The starting design is a 92-residue minibinder that lays its first two helices, and the loop between them, against a DUF2007 domain-containing protein from Bacteroidota.

Target: MTQAWFLLFRTSDFTKASIIKGMLEENRIRVVLLNKRDSSYLNFGDVELYVPAHLKDIARHLMDNTLMN

Starting design: PLSPEELLRQKFLSQLEGAMKEMVRNYKRGKISEAILRAAFRNVFRFIKEFLPGFSEEEMEELFRRAFPDDDDLELARSLYRRYKEEVRRNQ

Co-folded model of the target and the binder:
């Protein structure tokens, strides 16, 4: 059965994304990080974090209550 | 002129500074617990170990001082770092 993935967060801040990924993994939430860089023109593109869709509400809760406003 | 590697390093340091400021701010505002603050800083330190090789104790102190001009916040960051180092030592 193919795992459905939910886009939790998109950011240009790779450091923030990496920290959030680590926090979610400590809570046993599998995270996929996609780095959409365009090296031809230099800058790091957006980073996207995906979590299993059935865990989206708890992942969002942990993110919202833990990391950054 | 800075090399691409140096530009990336400076970008990561700026992002770390911002992340740490927000974490402590959220803690002091009661939005996150001490346990969650410790976990967040553990992941800051893991990021540094993975993506900023050779990052020294002196550089860590400089980062903390840049992020935390308030002495109470600075001491909090220092204590979180000491705790992390002890945890790493115990789990070897």
């Amino acid at each position: 059965m193919t795992q459905a993935w939910f886009l939790l967060f998109r950011t240009s801040d790779f450091t923030k994304a990496s920290i959030i990924k680590g926090m979610l993994e400590e809570n046993r939430i599998r995270v996929v990080l996609l780095n959409k860089r365009d090296s031809s023109y230099l800058n790091f593109g957006d980073v996207e974090l995906y979590v299993p869709a059935h865990l989206k509400d708890i992942a969002r809760h942990l993110m919202d209550n833990t990391l950054m406003n | 002129p800075l090399s691409p590697e140096e530009l990336l390093r400076q970008k990561f340091l700026s992002q770390l500074e911002g992340a740490m400021k927000e974490m402590v701010r959220n803690y002091k505002r009661g939005k996150i617990s001490e346990a969650i603050l410790r976990a967040a800083f553990r992941n800051v330190f893991r990021f540094i170990k993975e993506f900023l090789p050779g990052f020294s104790e002196e550089e860590m102190e400089e980062l903390f001082r840049r992020a935390f001009p308030d002495d109470d916040d600075l001491e909090l960051a220092r204590s979180l770092y000491r705790r992390y180092k002890e945890e790493v030592r115990r789990n070897q």

Helix 1 meets target Asp13, Phe14, Thr15, Ile19 and Phe44, while helix 2 follows the target helix from Phe14 to Glu26. The loop rests on target Asn65 and Thr66. All structures and outcomes here are computed, and none has been measured in a lab.

Round 1 combines L8D, Q15F and L16M in helix 1 with F47D in helix 2, and predicted binding is much weaker. Binder Leu8 lay against target Phe44, Gln15 and Leu16 against Thr15, and Phe47 across Phe14, Thr15 and Ser18. No reliable pose remains, plausibly because carboxylates replace greasy side chains and Gln15's hydrogen bonds go.

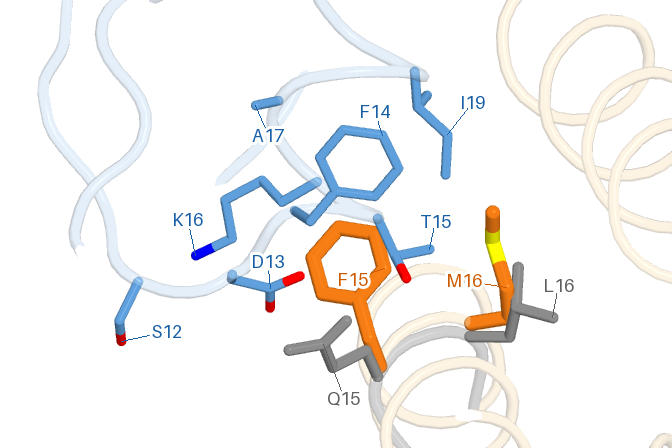
Q15F and L16M overlaid on the earlier pose near target Asp13 to Lys16, with old side chains gray, new ones orange and target residues blue. These views use one predicted model apiece and draw its polar contacts as dashes; the text follows the consensus of the predictions, so the two can differ.

With M23I in helix 1 and F51H in helix 2, round 2 improves predicted binding. Binder residue 23 trades target Ile19 for Leu67, another aliphatic partner, while His51 keeps a ring against target Phe14. Either swap could be responsible, and both enter the working design.

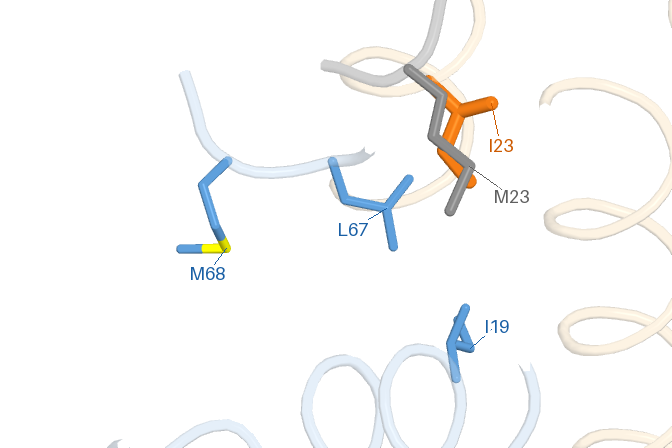
M23I with target Ile19, Leu67 and Met68.

Round 3 tries E22Y and N26F in helix 1 and A40H in helix 2. Predicted binding falls sharply, with no dependable placement. Binder Glu22 had paired with target Lys16 and hydrogen-bonded to the Asn69 backbone, Asn26 had grazed the target's C-terminus, and Ala40 had sat against target Met23. The rings may be too bulky here.

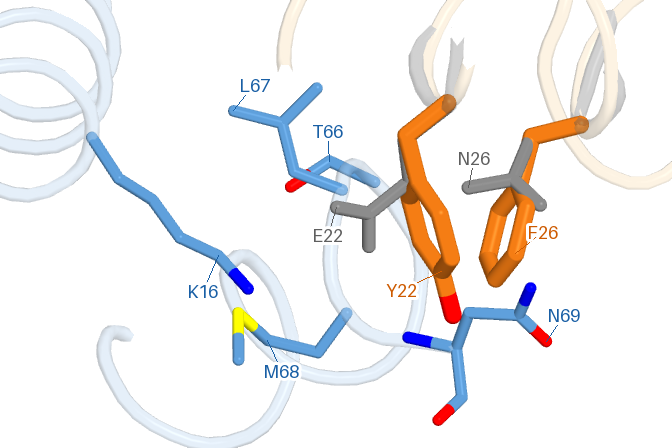
E22Y and N26F overlaid on the earlier pose, by target Lys16 and Thr66 to Asn69.

Q15V, L16N and N43W, in round 4, leave predicted binding far weaker and the pose uncertain. Valine cannot reproduce binder Gln15's hydrogen bonds to target Thr15. On helix 2, Asn43 fitted against target Ile19, Gly22 and Met23 and bonded to Glu26, a close approach that tryptophan probably obstructs.

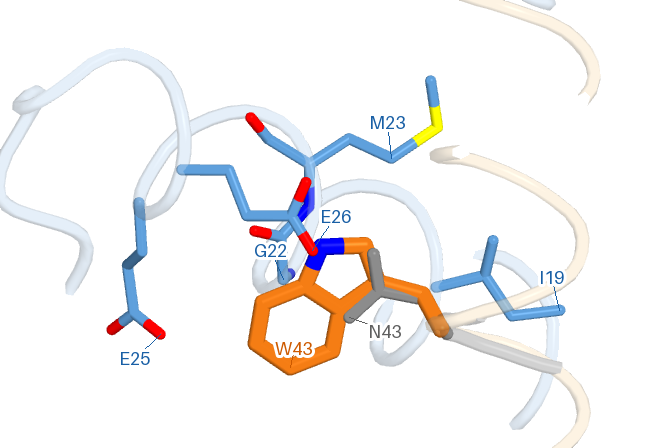
N43W overlaid on the earlier pose, among target Ile19, Gly22, Met23 and Glu26.

Round 5 brings F12Q, Q15K, N26Q and A40S, and predicted binding is greatly reduced. The binder sits differently: residue 12 loses target Phe14, Lys15 leaves Asp13 and Thr15 for the Ser12 backbone and Phe44, and Ser40 moves from target Met23 to Ile19. Even beside an aspartate, lysine does not appear to replace glutamine.

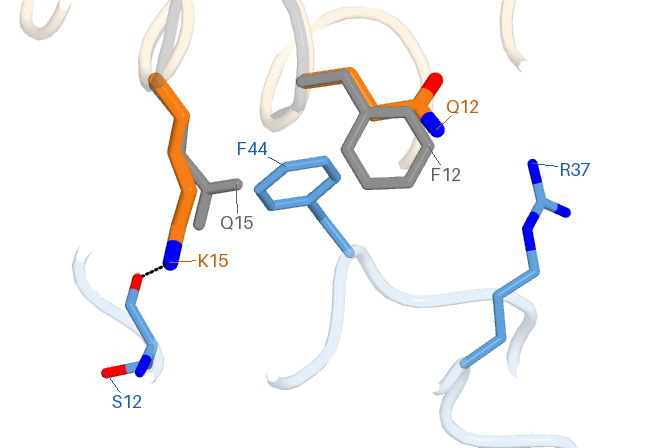
Q15K and F12Q near target Ser12, Arg37 and Phe44, with the old binder overlaid on the new pose.

In round 6, R25D in helix 1 and K31L in the loop make predicted binding much weaker. Both original residues only brushed the target near Asn69, so the contacts do not explain why no convincing pose survives.

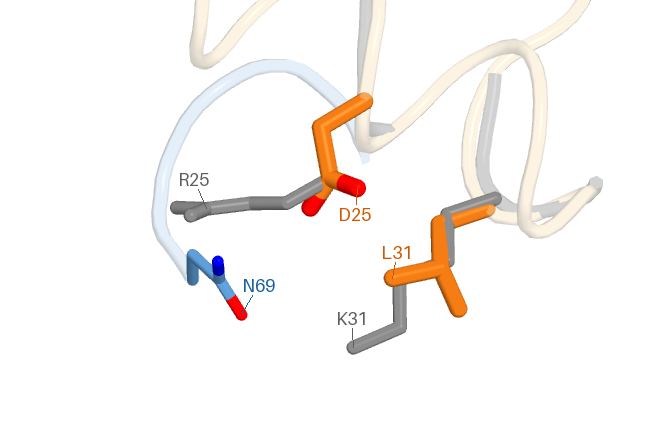
K31L and R25D overlaid on the earlier pose, beside target Asn69.

Round 7 makes Q15F, E22D, R25M and R46K. Predicted binding drops steeply, and the binder has no settled position. Aspartate and lysine keep the charges that paired binder residues 22 and 46 with target Lys16 and Glu26, though with altered reach. Phenylalanine, however, cannot hydrogen-bond to target Thr15.

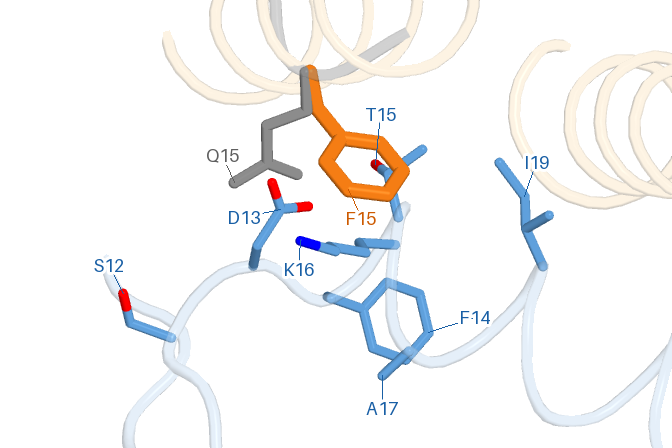
Q15F overlaid on the earlier pose, with target Ser12 to Ala17 and Ile19.

F12L, R29N and N43Y follow in round 8, and predicted binding is far weaker, with no trustworthy pose. Binder Phe12 had touched target Phe14 and Phe44, and Arg29 had only skimmed Asn69. As with tryptophan, a ring at position 43 likely crowds the helix surface at target Gly22.

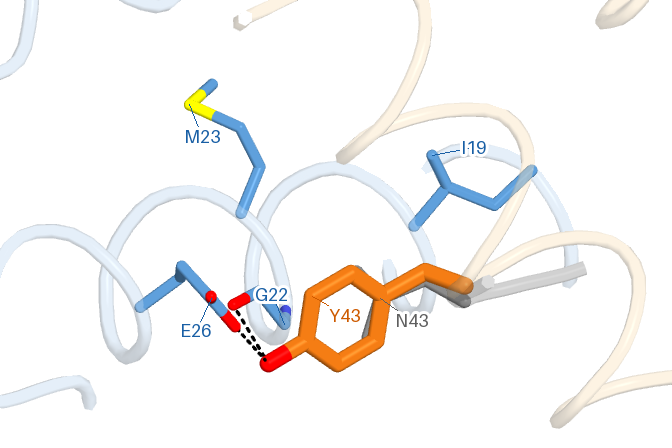
N43Y with target Ile19, Gly22, Met23 and Glu26.

Round 9 joins L8I and K11E in helix 1 to K31L and I32F in the loop, greatly reducing predicted binding. Binder Glu11 gains a salt bridge to target Arg37, but residue 8 lets go of Phe44, residue 32 of Asn65, and Ile23 of Leu67. The new ion pair seems poor compensation for that packing.

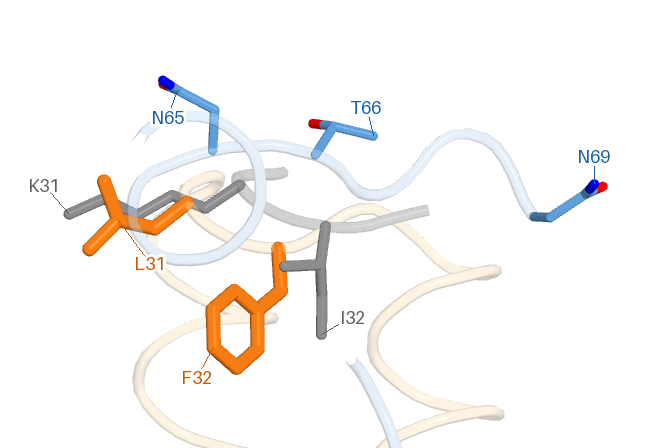
I32F and K31L near target Asn65, Thr66 and Asn69.

For round 10 the swaps are N26F, R29E and N43V, and predicted binding is much reduced. Binder Phe26 settles onto target Leu67 and Met68, while Glu29 loses touch with Asn69. Val43 keeps asparagine's packing but not its hydrogen bond to target Glu26. These modest changes do not readily account for so large a loss.

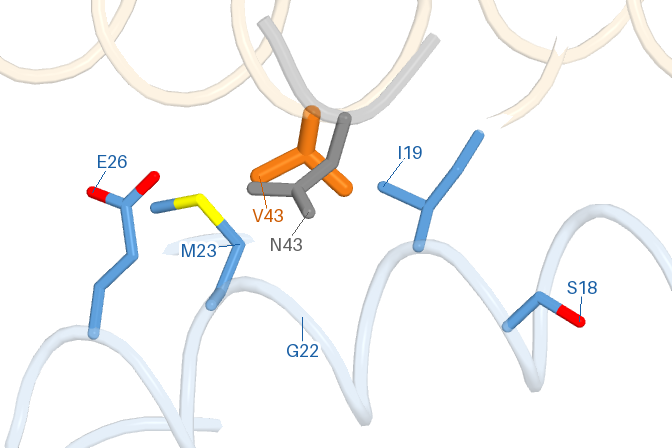
N43V with target Ser18, Ile19, Gly22, Met23 and Glu26.

Round 11, with K31N, R42Q and R46F, gives far weaker predicted binding and no credible pose. Arg42 and Arg46, a turn apart on binder helix 2, both formed salt bridges with target Glu26. Leaving that carboxylate without a positive partner is a likely cause, although the loop changes too.

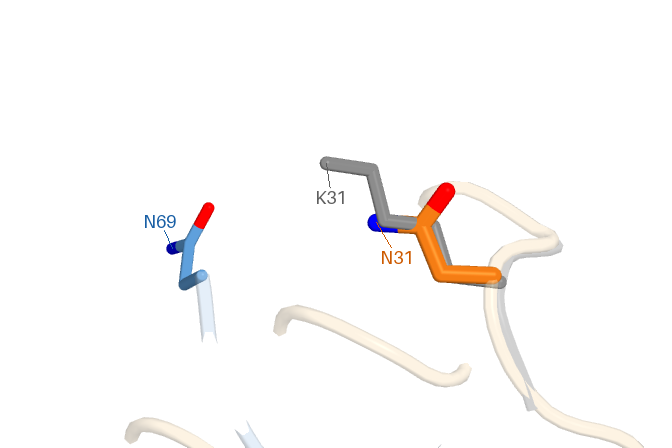
K31N overlaid on the earlier pose, beside target Asn69.

E22S and N26L make up round 12, and predicted binding weakens greatly. The binder shifts away from the target's C-terminus: Ser22 lies on target Thr15, without glutamate's links to Lys16 and Asn69, and Leu26 just reaches Ile19. This stretch of helix 1 may help set the register.

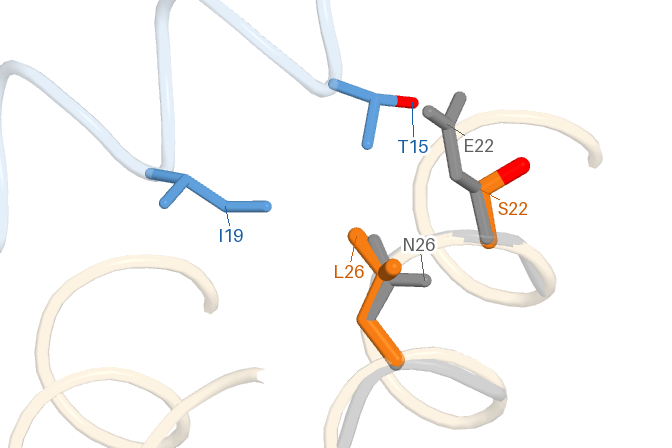
E22S and N26L by target Thr15 and Ile19, with the old binder overlaid on the new pose.

Round 13 pairs N43A with D71P, away in helix 4, and predicted binding is essentially unchanged. Binder Ala43 still fits against target Ile19 and Gly22, so asparagine's hydrogen bond to Glu26 looks dispensable. Binder Asn26 gains a bond to the target Asn65 backbone, while Ala40 loses target Met23. Neither swap is kept.

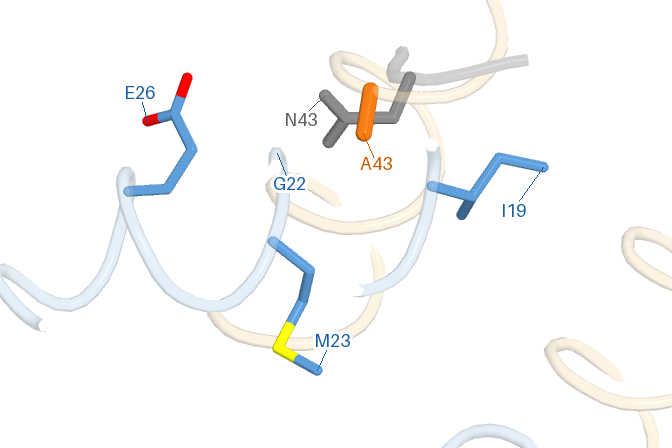
N43A with target Ile19, Gly22, Met23 and Glu26.

After K11R, K31R and F47I in round 14, predicted binding is much weaker and the pose is unresolved. The lysines were marginal contacts and their charge is preserved. Suspicion therefore falls on binder Phe47, whose broad ring covered target Phe14, Thr15 and Ser18 in a way isoleucine may not.

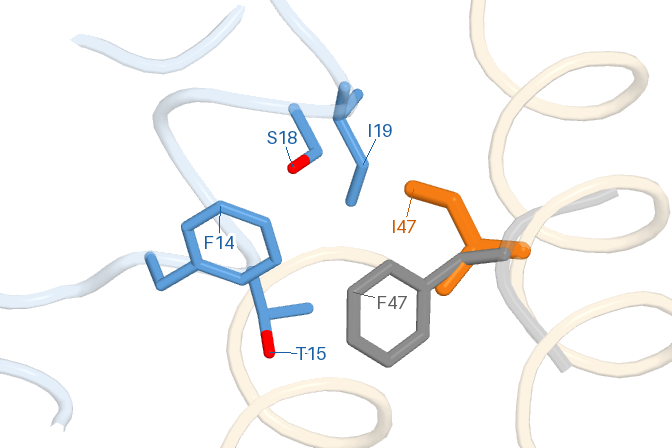
F47I with target Phe14, Thr15, Ser18 and Ile19.

Round 15 tests L8Q, K11M, Q15K and F47M, and predicted binding is sharply reduced. In a changed pose, binder Gln8 and Met11 reach target Tyr41 and Leu42, Lys15 again finds the Ser12 backbone, and Met47 retains only Phe14. Residues 15 and 47 both abandon target Thr15, which may be the costly part.

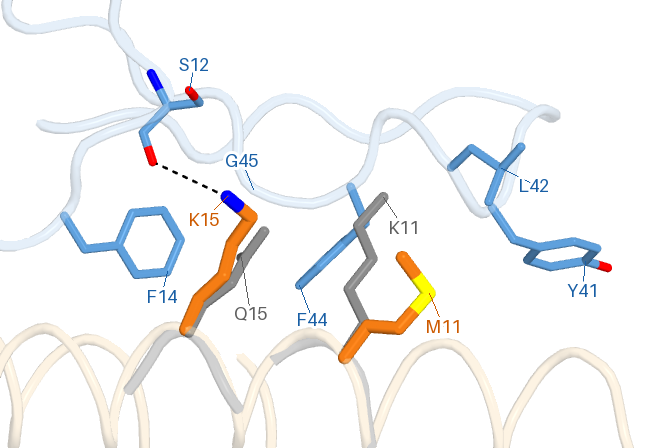
Q15K and K11M near target Ser12, Phe14, Tyr41 and Leu42, with the old binder overlaid on the new pose.

Round 16 combines F12R with A35R, A39G and N43A in helix 2, and predicted binding is stronger. Binder Arg12 still lies against target Phe14, and Arg35 reaches a new hydrogen bond with Asn27. Gly39 and Ala43 present a low surface to target Met23, and binder Asn26 again bonds to the Asn65 backbone. Since N43A brought no gain in round 13, the other swaps probably contribute. All four are carried forward.

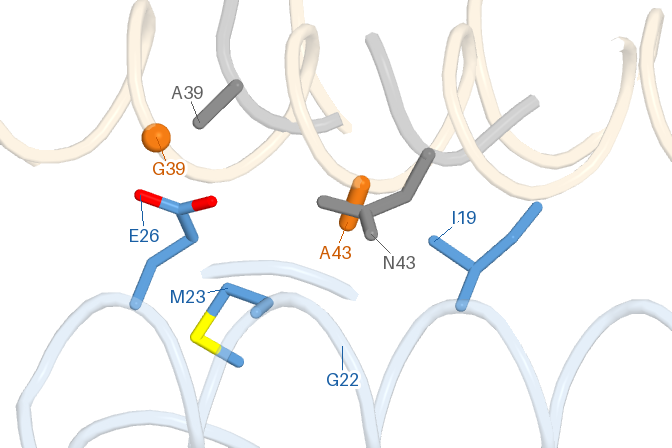
N43A and A39G with target Ile19, Gly22, Met23 and Glu26.

In round 17, E22T, G39S and R83E improve predicted binding. Binder Glu22 had by now moved onto target Leu67, and threonine keeps that contact. Where glycine hardly reached the target, Ser39 rests on Glu26 and hydrogen-bonds to Asn27. That is the most visible gain, as residue 83 in helix 4 stays off the interface, but no swap is isolated. All three are kept.

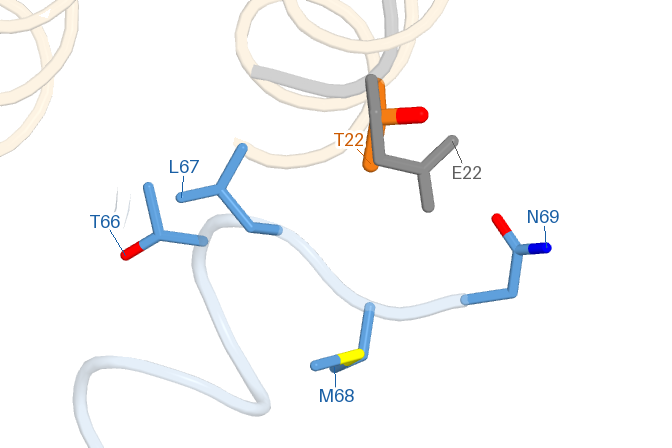
E22T beside target Thr66 to Asn69.

This working design is the best of the run, with a confidently modelled interface and far stronger predicted binding than the start.

Final design: PLSPEELLRQKRLSQLEGAMKTIVRNYKRGKISERILRSAFRAVFRFIKEHLPGFSEEEMEELFRRAFPDDDDLELARSLYREYKEEVRRNQ

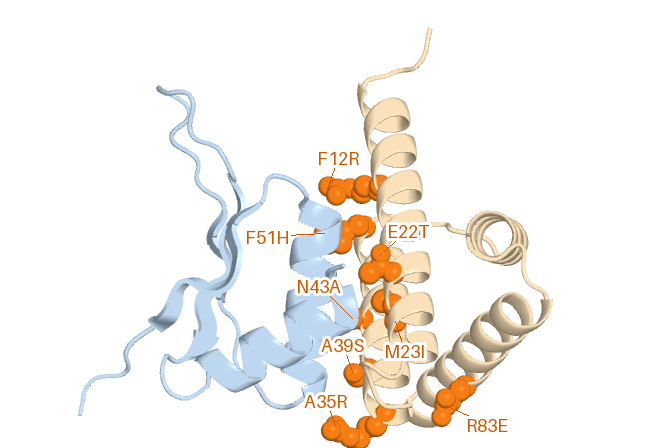
The final complex, with the target pale blue, the binder pale orange and side chains that differ from the start as orange spheres.

The predictions favor a binder that covers the target helix from Phe14 to Asn27 and also holds the C-terminal stretch. Around target Thr15, they favor Gln15 for hydrogen bonds, Leu16 for packing and an aromatic ring at 47, with Arg12 and His51 accommodated against Phe14. Opposite target Gly22, binder position 43 suits alanine or asparagine. Target Glu26 is met by arginines at 42 and 46, and Asn27 by the donors Arg35 and Ser39. At the C-terminus, binder Thr22 and Ile23 pack against target Leu67, Ile32 rests on Asn65 and Thr66, and Asn26 bonds to the backbone.

The predictions disfavor rings at binder positions 26, 32 and 43, replacing Gln15, Asn26 or Phe47, and stripping the positive charges from around target Glu26. Because every swap came with others, these are inferences from combinations.